# Substitutions in an antibody Fv against a cupin domain

The target was the cupin type-2 domain-containing protein of *Parahaliea mediterranea*.

Target sequence: MCSLDEIKERLTGEPVEYLEFMRLPSLSCGLYRLGKGSNDMQSPHDDDEVYYVLEGHAMMEIGGERKSVGPGSIVFVGATESHSFFEIDEDMLLLVFFAAASPLVQDSKSRATRYDRFRREAPN

Starting Fv, numbered sequentially along each chain: VH: QVQLQQSGAELAKPGASVNLSCKASGYTSTDYRIHWVKQRPGQGLEWIGYIYLDHGVASYNQQFKDKATLTADKSSSTAYMQLSRLTYEDSSVYYCARLLGNQPGRPISEIVWGTGTTVTVSS VL: DVLMTQIPLSLPVSLGDQASISCRSSQNLNASQGFNFFEWYLQKPGQSPKLLIYKISNRYSGVPDRFSGSGSGTDFTLKISRVEAEDLGVYYCFQSLYDPLTFGSGTKLEIK

In silico complex, binder last:
Amino acid sequence: MCSLDEIKERLTGEPVEYLEFMRLPSLSCGLYRLGKGSNDMQSPHDDDEVYYVLEGHAMMEIGGERKSVGPGSIVFVGATESHSFFEIDEDMLLLVFFAAASPLVQDSKSRATRYDRFRREAPN
Amino acid sequence: QVQLQQSGAELAKPGASVNLSCKASGYTSTDYRIHWVKQRPGQGLEWIGYIYLDHGVASYNQQFKDKATLTADKSSSTAYMQLSRLTYEDSSVYYCARLLGNQPGRPISEIVWGTGTTVTVSS
Amino acid sequence: DVLMTQIPLSLPVSLGDQASISCRSSQNLNASQGFNFFEWYLQKPGQSPKLLIYKISNRYSGVPDRFSGSGSGTDFTLKISRVEAEDLGVYYCFQSLYDPLTFGSGTKLEIK
Repeated sequence: MCSLDEIKERLTGEPVEYLEFMRLPSLSCGLYRLGKGSNDMQSPHDDDEVYYVLEGHAMMEIGGERKSVGPGSIVFVGATESHSFFEIDEDMLLLVFFAAASPLVQDSKSRATRYDRFRREAPN
Repeated sequence: QVQLQQSGAELAKPGASVNLSCKASGYTSTDYRIHWVKQRPGQGLEWIGYIYLDHGVASYNQQFKDKATLTADKSSSTAYMQLSRLTYEDSSVYYCARLLGNQPGRPISEIVWGTGTTVTVSS
Repeated sequence: DVLMTQIPLSLPVSLGDQASISCRSSQNLNASQGFNFFEWYLQKPGQSPKLLIYKISNRYSGVPDRFSGSGSGTDFTLKISRVEAEDLGVYYCFQSLYDPLTFGSGTKLEIK
């Protein structure tokens, strides 16, 4: 168990920073710092993702849809879906959860079955 | 191999508009961003913006938002840039490109530049 | 906007020389390990730019090991240990940490 304040103290103060504080076979967690005016040019990834905005304001794009986000916003991004924060007008701090690809899923058939389950259950 | 095929040279008068195209082929990545870059003769490179080919959302350098309009056609894998209200300052080579992303822990995307489209604005 | 200033603007060399190109940013370009926010490109006459270095010091696929990058903060350097004819052209640094994305002013590597 760790507190948010303890994890924040591990940040080095870089304008853009990702601090992973937990890694398990199927889940990882981190803090994501996006400074005002920074560029969040993300490539799509194989993990499902949840963002919880702790501080700051920005716009967020997910699969062509745009929403403003601020403290308390919770955003789900399905695997392989394009997404980014943009128009970051205040320093952002986000709690990030990744559902990482399981080490037990080693072939395309197994991955397809896992992916279909997550796709069906994902909001948005 | 991803390739970016750009449309041919444009000759236009001041005040007109031109449309440039950038067709992606061999596309195998889930990274759908196409960037646009301007280079005036004998000068450096200026980033205009990018557009996602899959859904057409664009991001612009503020300096170009009133000059350039980015659109995309997913079915043809083609990005378009319209340059409006042309002036002599718009005479340049315009590149489209796939650039690397900036996030850690992701496979390196293939970086690809088109060969450029020359736009000449003359009366 | 982040201003990327390259020094020198022109670098005349003899083949086989070492070459060093500096790029200074107007803002601190630090990010945690693994982020890609700084690149070097080479543009040969009549060609599109080609990527040489990403993440400050990582050579892109196919780039000879005579190219090396280093730096942090606001100061970055590209070095070429022994210049070959194929290395001639204009070098650009590039930052992608802050919007808008910006290229450096350029350094022309040319024969004395």

All structures and effects on binding were computed rather than measured, and may be mistaken.

## The loop at target residues 37–44

The first variant paired VH D31K with VL D99T. VH D31 hydrogen-bonded to target S43, while VL D99 lay against target N39 and shared a backbone hydrogen bond with G37. Computed binding hardly moved, so the starting Fv remained the template, the best design so far. The lysine reached target P44 and T80, and the threonine added a bond to the G37 backbone. These gains may only have offset what was lost.

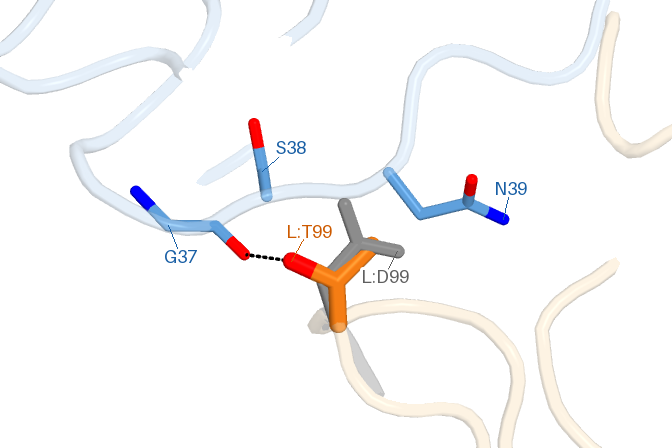
VL D99T beside target G37, S38 and N39, with the old side chain gray, the new one orange and target residues blue. Here and below, any dashes link polar atoms that lie close in one sampled model; a bond that most other predictions lack is treated as absent in the text.

VH P107G replaced a CDR-H3 proline that had no lasting contact with the target. The modelled interaction was about as strong as before. The glycine backbone bonded to target S43, but added flexibility may have cancelled the benefit.

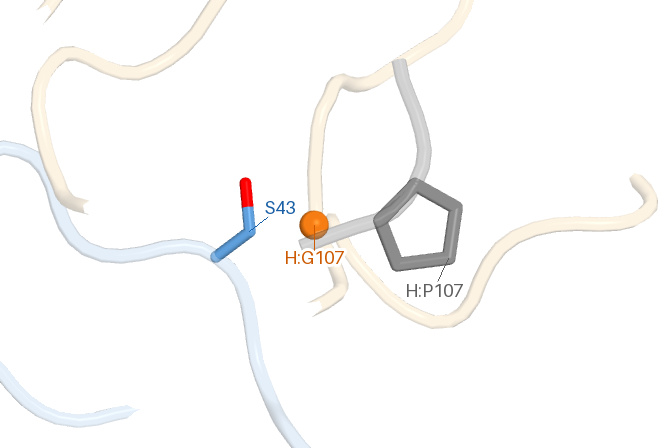
VH P107G near target S43.

## The light chain and target residues 15–18 and 37–41

Next came VH D31Q with VL S32D/L101N. VH D31 bonded to target S43, VL S32 to the backbone of target V16 and Y18, and VL L101 rested on target N39 and M41. By the model, this variant was less likely to bind. The glutamine reached target P44 and T80, but the aspartate lost the Y18 bond, and the asparagine exchanged leucine's packing for a bond to N39. Either loss could have mattered, as could placing a negative charge against target E17.

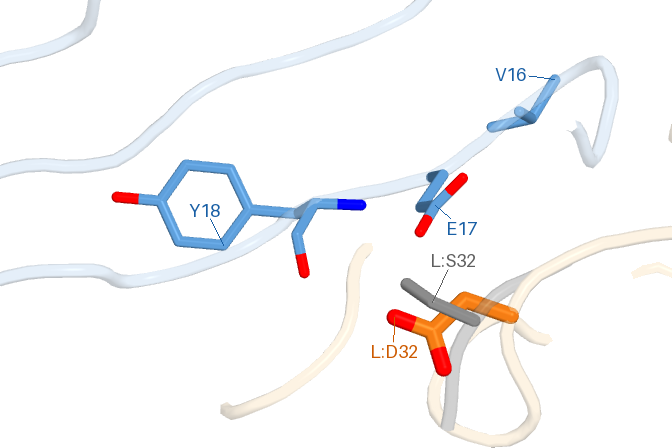
VL S32D with target V16, E17 and Y18.

VL L97I/D99Y/L101K altered three CDR-L3 residues that all met target N39, with VL L97 also touching target V16. Computed binding fell sharply. The backbone bonds at VL 97 and 99 survived, but the isoleucine touched target P15 instead of V16, and packing on N39 disappeared. VH N102 and Q103 also changed hydrogen-bond partners, suggesting that the disturbance spread into CDR-H3.

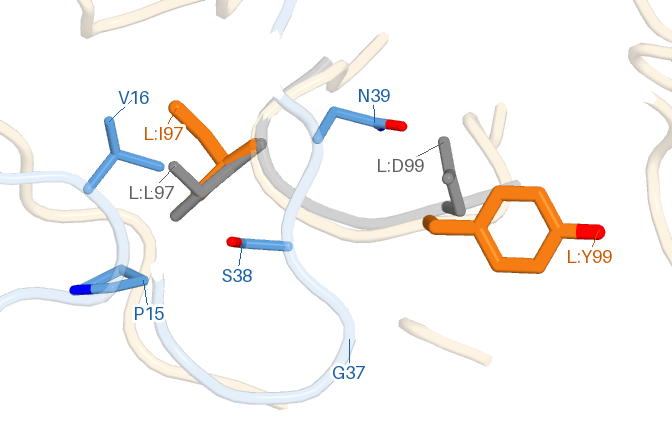
VL L97I/D99Y among target P15, V16, G37, S38 and N39.

VL Y98S removed a ring that lay over target G37 and S38. The modelled interaction got weaker. Serine only grazed that loop, probably because it was too short to cover the same surface.

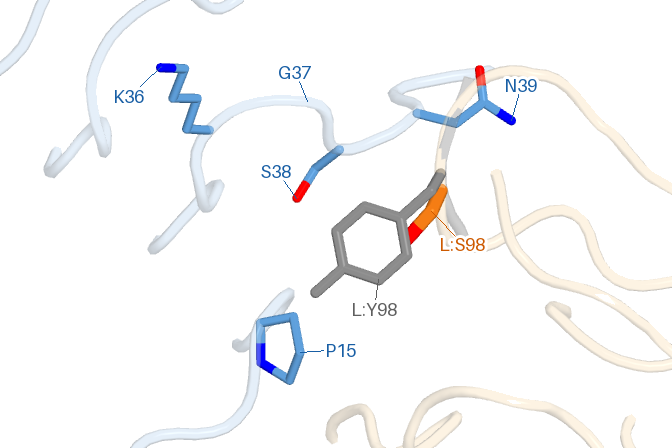
VL Y98S facing target P15 and K36 through N39.

## The heavy chain and the surface around target P44 and E61

In VH Y52W/S109D, the original tyrosine leaned on target S82 and the serine had no consistent target partner. Computed binding went up, and this variant became the template. Tryptophan kept the S82 contact, reached target P44 and hydrogen-bonded to E61, while the aspartate made no stable contact. The larger ring was the likelier cause, although neither substitution was tested alone.

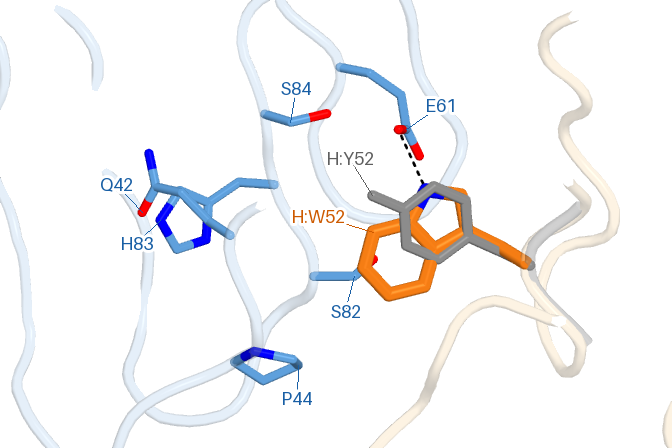
VH Y52W with target residues including P44, E61 and S82.

VH R106G removed a side chain that, in the new template, bonded to the backbone of target P44. The variant was about as likely to bind, by the model. Glycine made no replacement contact, so the arginine's bond apparently contributed little.

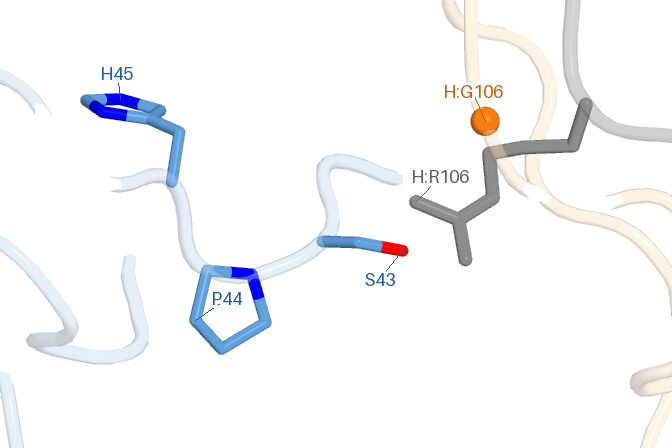
VH R106G near target S43, P44 and H45.

VH R33V/H55Q was combined with VL L101S. VH R33 lay on target M41 and bonded to the Q42 backbone, VH H55 bonded to target E61 and S82, and VL L101 touched target N39. The modelled interaction became much weaker, and the Fv shifted on the target. Valine scarcely reached the surface, glutamine lost the E61 bond, and serine bonded to N39. Losing two heavy-chain anchors together may have loosened the fit.

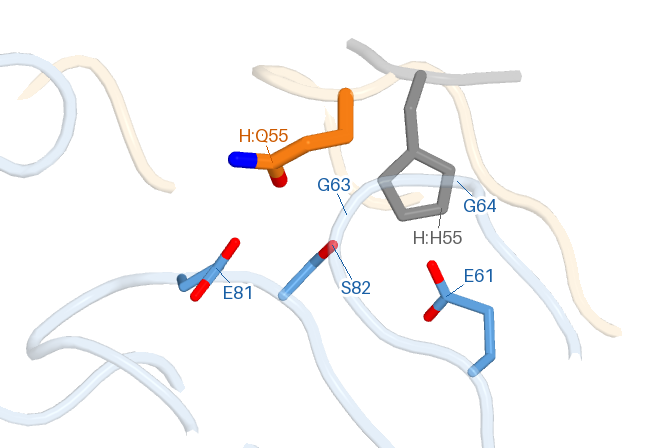
VH H55Q among target E61, G63, G64, E81 and S82.

VH V57F enlarged a residue nestled against target E61, G64 and R66. By the model, the result was more likely to bind, and it became the template. Phenylalanine retained those neighbors and also reached target F86. Packing between the two aromatic side chains plausibly explained the gain.

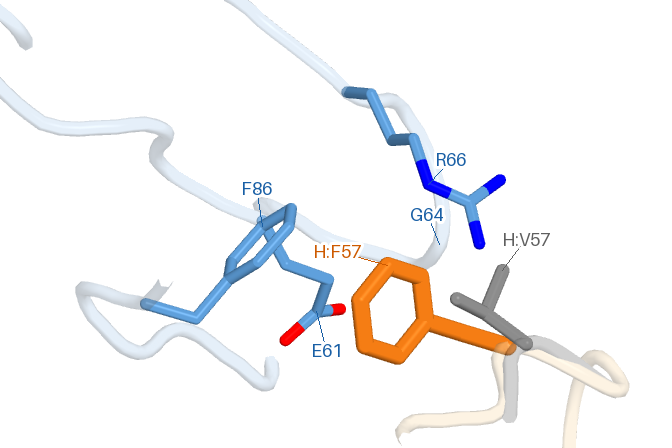
VH V57F beside target E61, G64, R66 and F86.

## Both chains and the surface around target Y32 and M41

Another variant joined VH R33F to VL F35V/Y98D. VH R33 held target M41 and Q42, VL F35 covered target V16, Y18 and Y32, and VL Y98 now touched target P15. Computed binding dropped steeply, and the Fv settled in a different position. The new phenylalanine met Q42 without arginine's hydrogen bond, valine fell short of Y32, and aspartate found no regular partner. Both variants lacking VH R33 had shifted, hinting that it helped position the Fv, though each carried other substitutions.

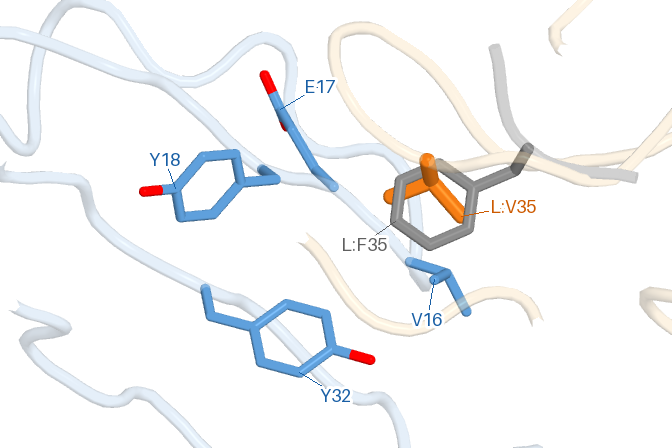
VL F35V with target V16, E17, Y18 and Y32.

VH F57R/Q103L/D109Y replaced the ring against target F86, a glutamine bonded to target Y32 and D40, and an aspartate that by then bonded to target S43. The modelled interaction weakened. Arginine formed a salt bridge with target E61 but sat near the positive R66, while leucine and tyrosine only brushed the target. Repulsion and the missing hydrogen bonds may have outweighed the salt bridge.

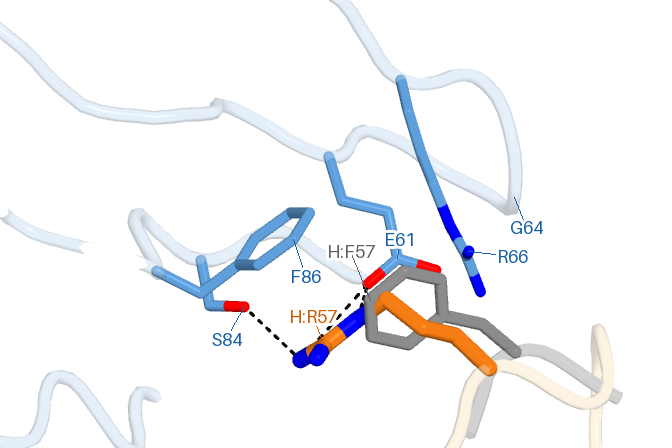
VH F57R among target E61, G64, R66, S84 and F86.

## CDR-L3 and the other loops around target residues 37–44

VH D31K returned, this time with VL L97Q/L101P. In the template, VH D31 only skimmed target P44, VL L97 touched target V16, and VL L101 lay against target N39 and M41. Computed binding rose, and all three substitutions passed into the template.

Lysine bonded to the side chain and backbone of target T80, glutamine preserved the backbone bond to N39, and proline made little contact. Target V16 lost several light-chain contacts but gained VL N30 and F37 as partners. The T80 bonds or a proline-stiffened CDR-L3 may have helped. The credit could not be assigned, however, and the earlier variant containing VH D31K had been neutral.

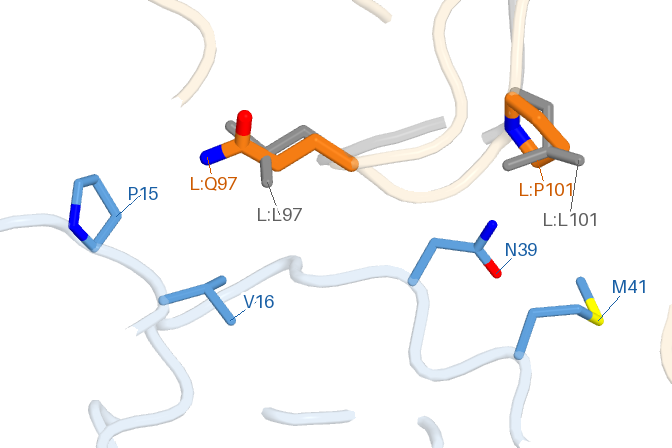
VL L97Q/L101P near target P15, V16, N39 and M41.

VL P101Y put an aromatic side chain where proline just grazed target N39. The model judged this variant far less likely to bind. Tyrosine packed against target N39 and M41, while VL D99 lost its packing on N39. The contacts did not explain so large a drop; perhaps the ring crowded the site or the loop needed its earlier shape.

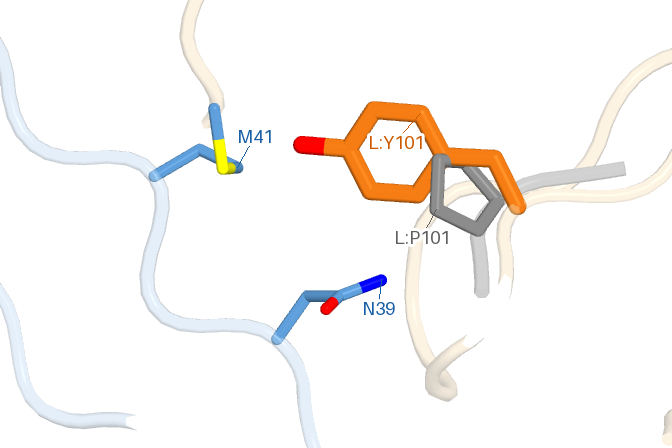
VL P101Y beside target N39 and M41.

VH G105D/I108P and VL A31P changed three residues with no persistent target contact. Computed binding stayed level. The aspartate brushed target S43, VL P31 met target E14, and VH P108 made no firm contact, suggesting that these positions were peripheral.

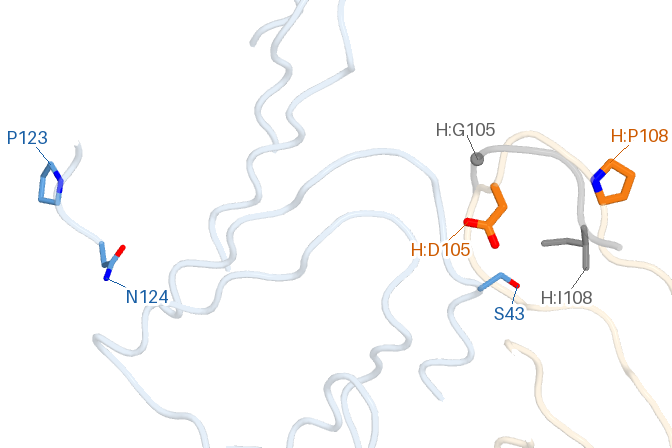
VH G105D/I108P with target S43, P123 and N124.

VL D99Y/P101Q replaced the aspartate contacting target G37 and N39 and the proline at the edge of N39. The modelled interaction was essentially unchanged, and the template was kept. Tyrosine maintained the backbone bond to G37 but lost the N39 packing, for which glutamine's new hydrogen bond to N39 may have compensated.

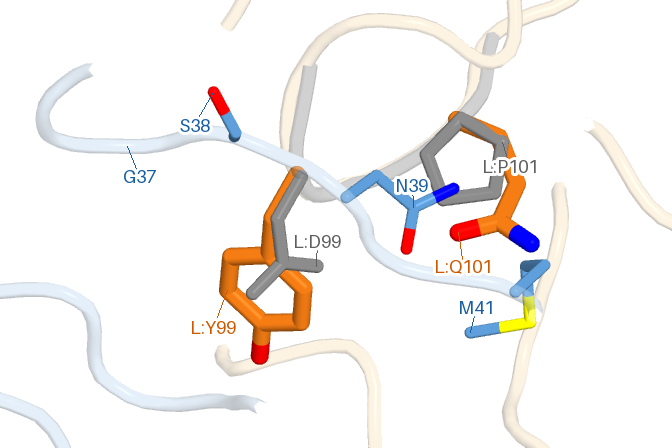
VL D99Y/P101Q facing target G37, S38, N39 and M41.

## The whole interface

The best design carried VH D31K/Y52W/V57F and VL L97Q/L101P. By the model, it was far more likely to bind than the starting Fv, and its interface was predicted with confidence.

Final Fv: VH: QVQLQQSGAELAKPGASVNLSCKASGYTSTKYRIHWVKQRPGQGLEWIGYIWLDHGFASYNQQFKDKATLTADKSSSTAYMQLSRLTYEDSSVYYCARLLGNQPGRPIDEIVWGTGTTVTVSS VL: DVLMTQIPLSLPVSLGDQASISCRSSQNLNASQGFNFFEWYLQKPGQSPKLLIYKISNRYSGVPDRFSGSGSGTDFTLKISRVEAEDLGVYYCFQSQYDPPTFGSGTKLEIK

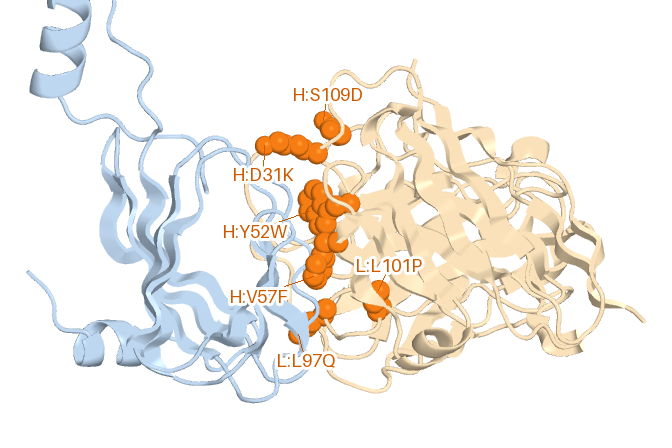
The final complex, with the target pale blue, the Fv pale orange and side chains that differ from the start as orange spheres.

The predictions favored large aromatics in CDR-H2: phenylalanine at VH 57 reaching target F86 and, less certainly, tryptophan at VH 52 spanning target P44 and S82. They also favored tyrosine over serine at VL 98. Combined substitutions supported keeping the hydrogen-bonding side chains of VH R33, H55 and Q103, along with the VL F35 ring over target V16, Y18 and Y32. Lysine at VH 31 suited target T80, though its own contribution was unresolved.

CDR-L3 held target G37 and N39 largely through its backbone, and proline or glutamine fitted VL 101 in the combinations tried. The clearest thing to avoid was tyrosine at VL 101. Lysine, serine or asparagine there, and like charges beside target E17 or R66, were also suspect, but were tested only alongside other substitutions. Extra contacts alone did not reliably raise computed binding.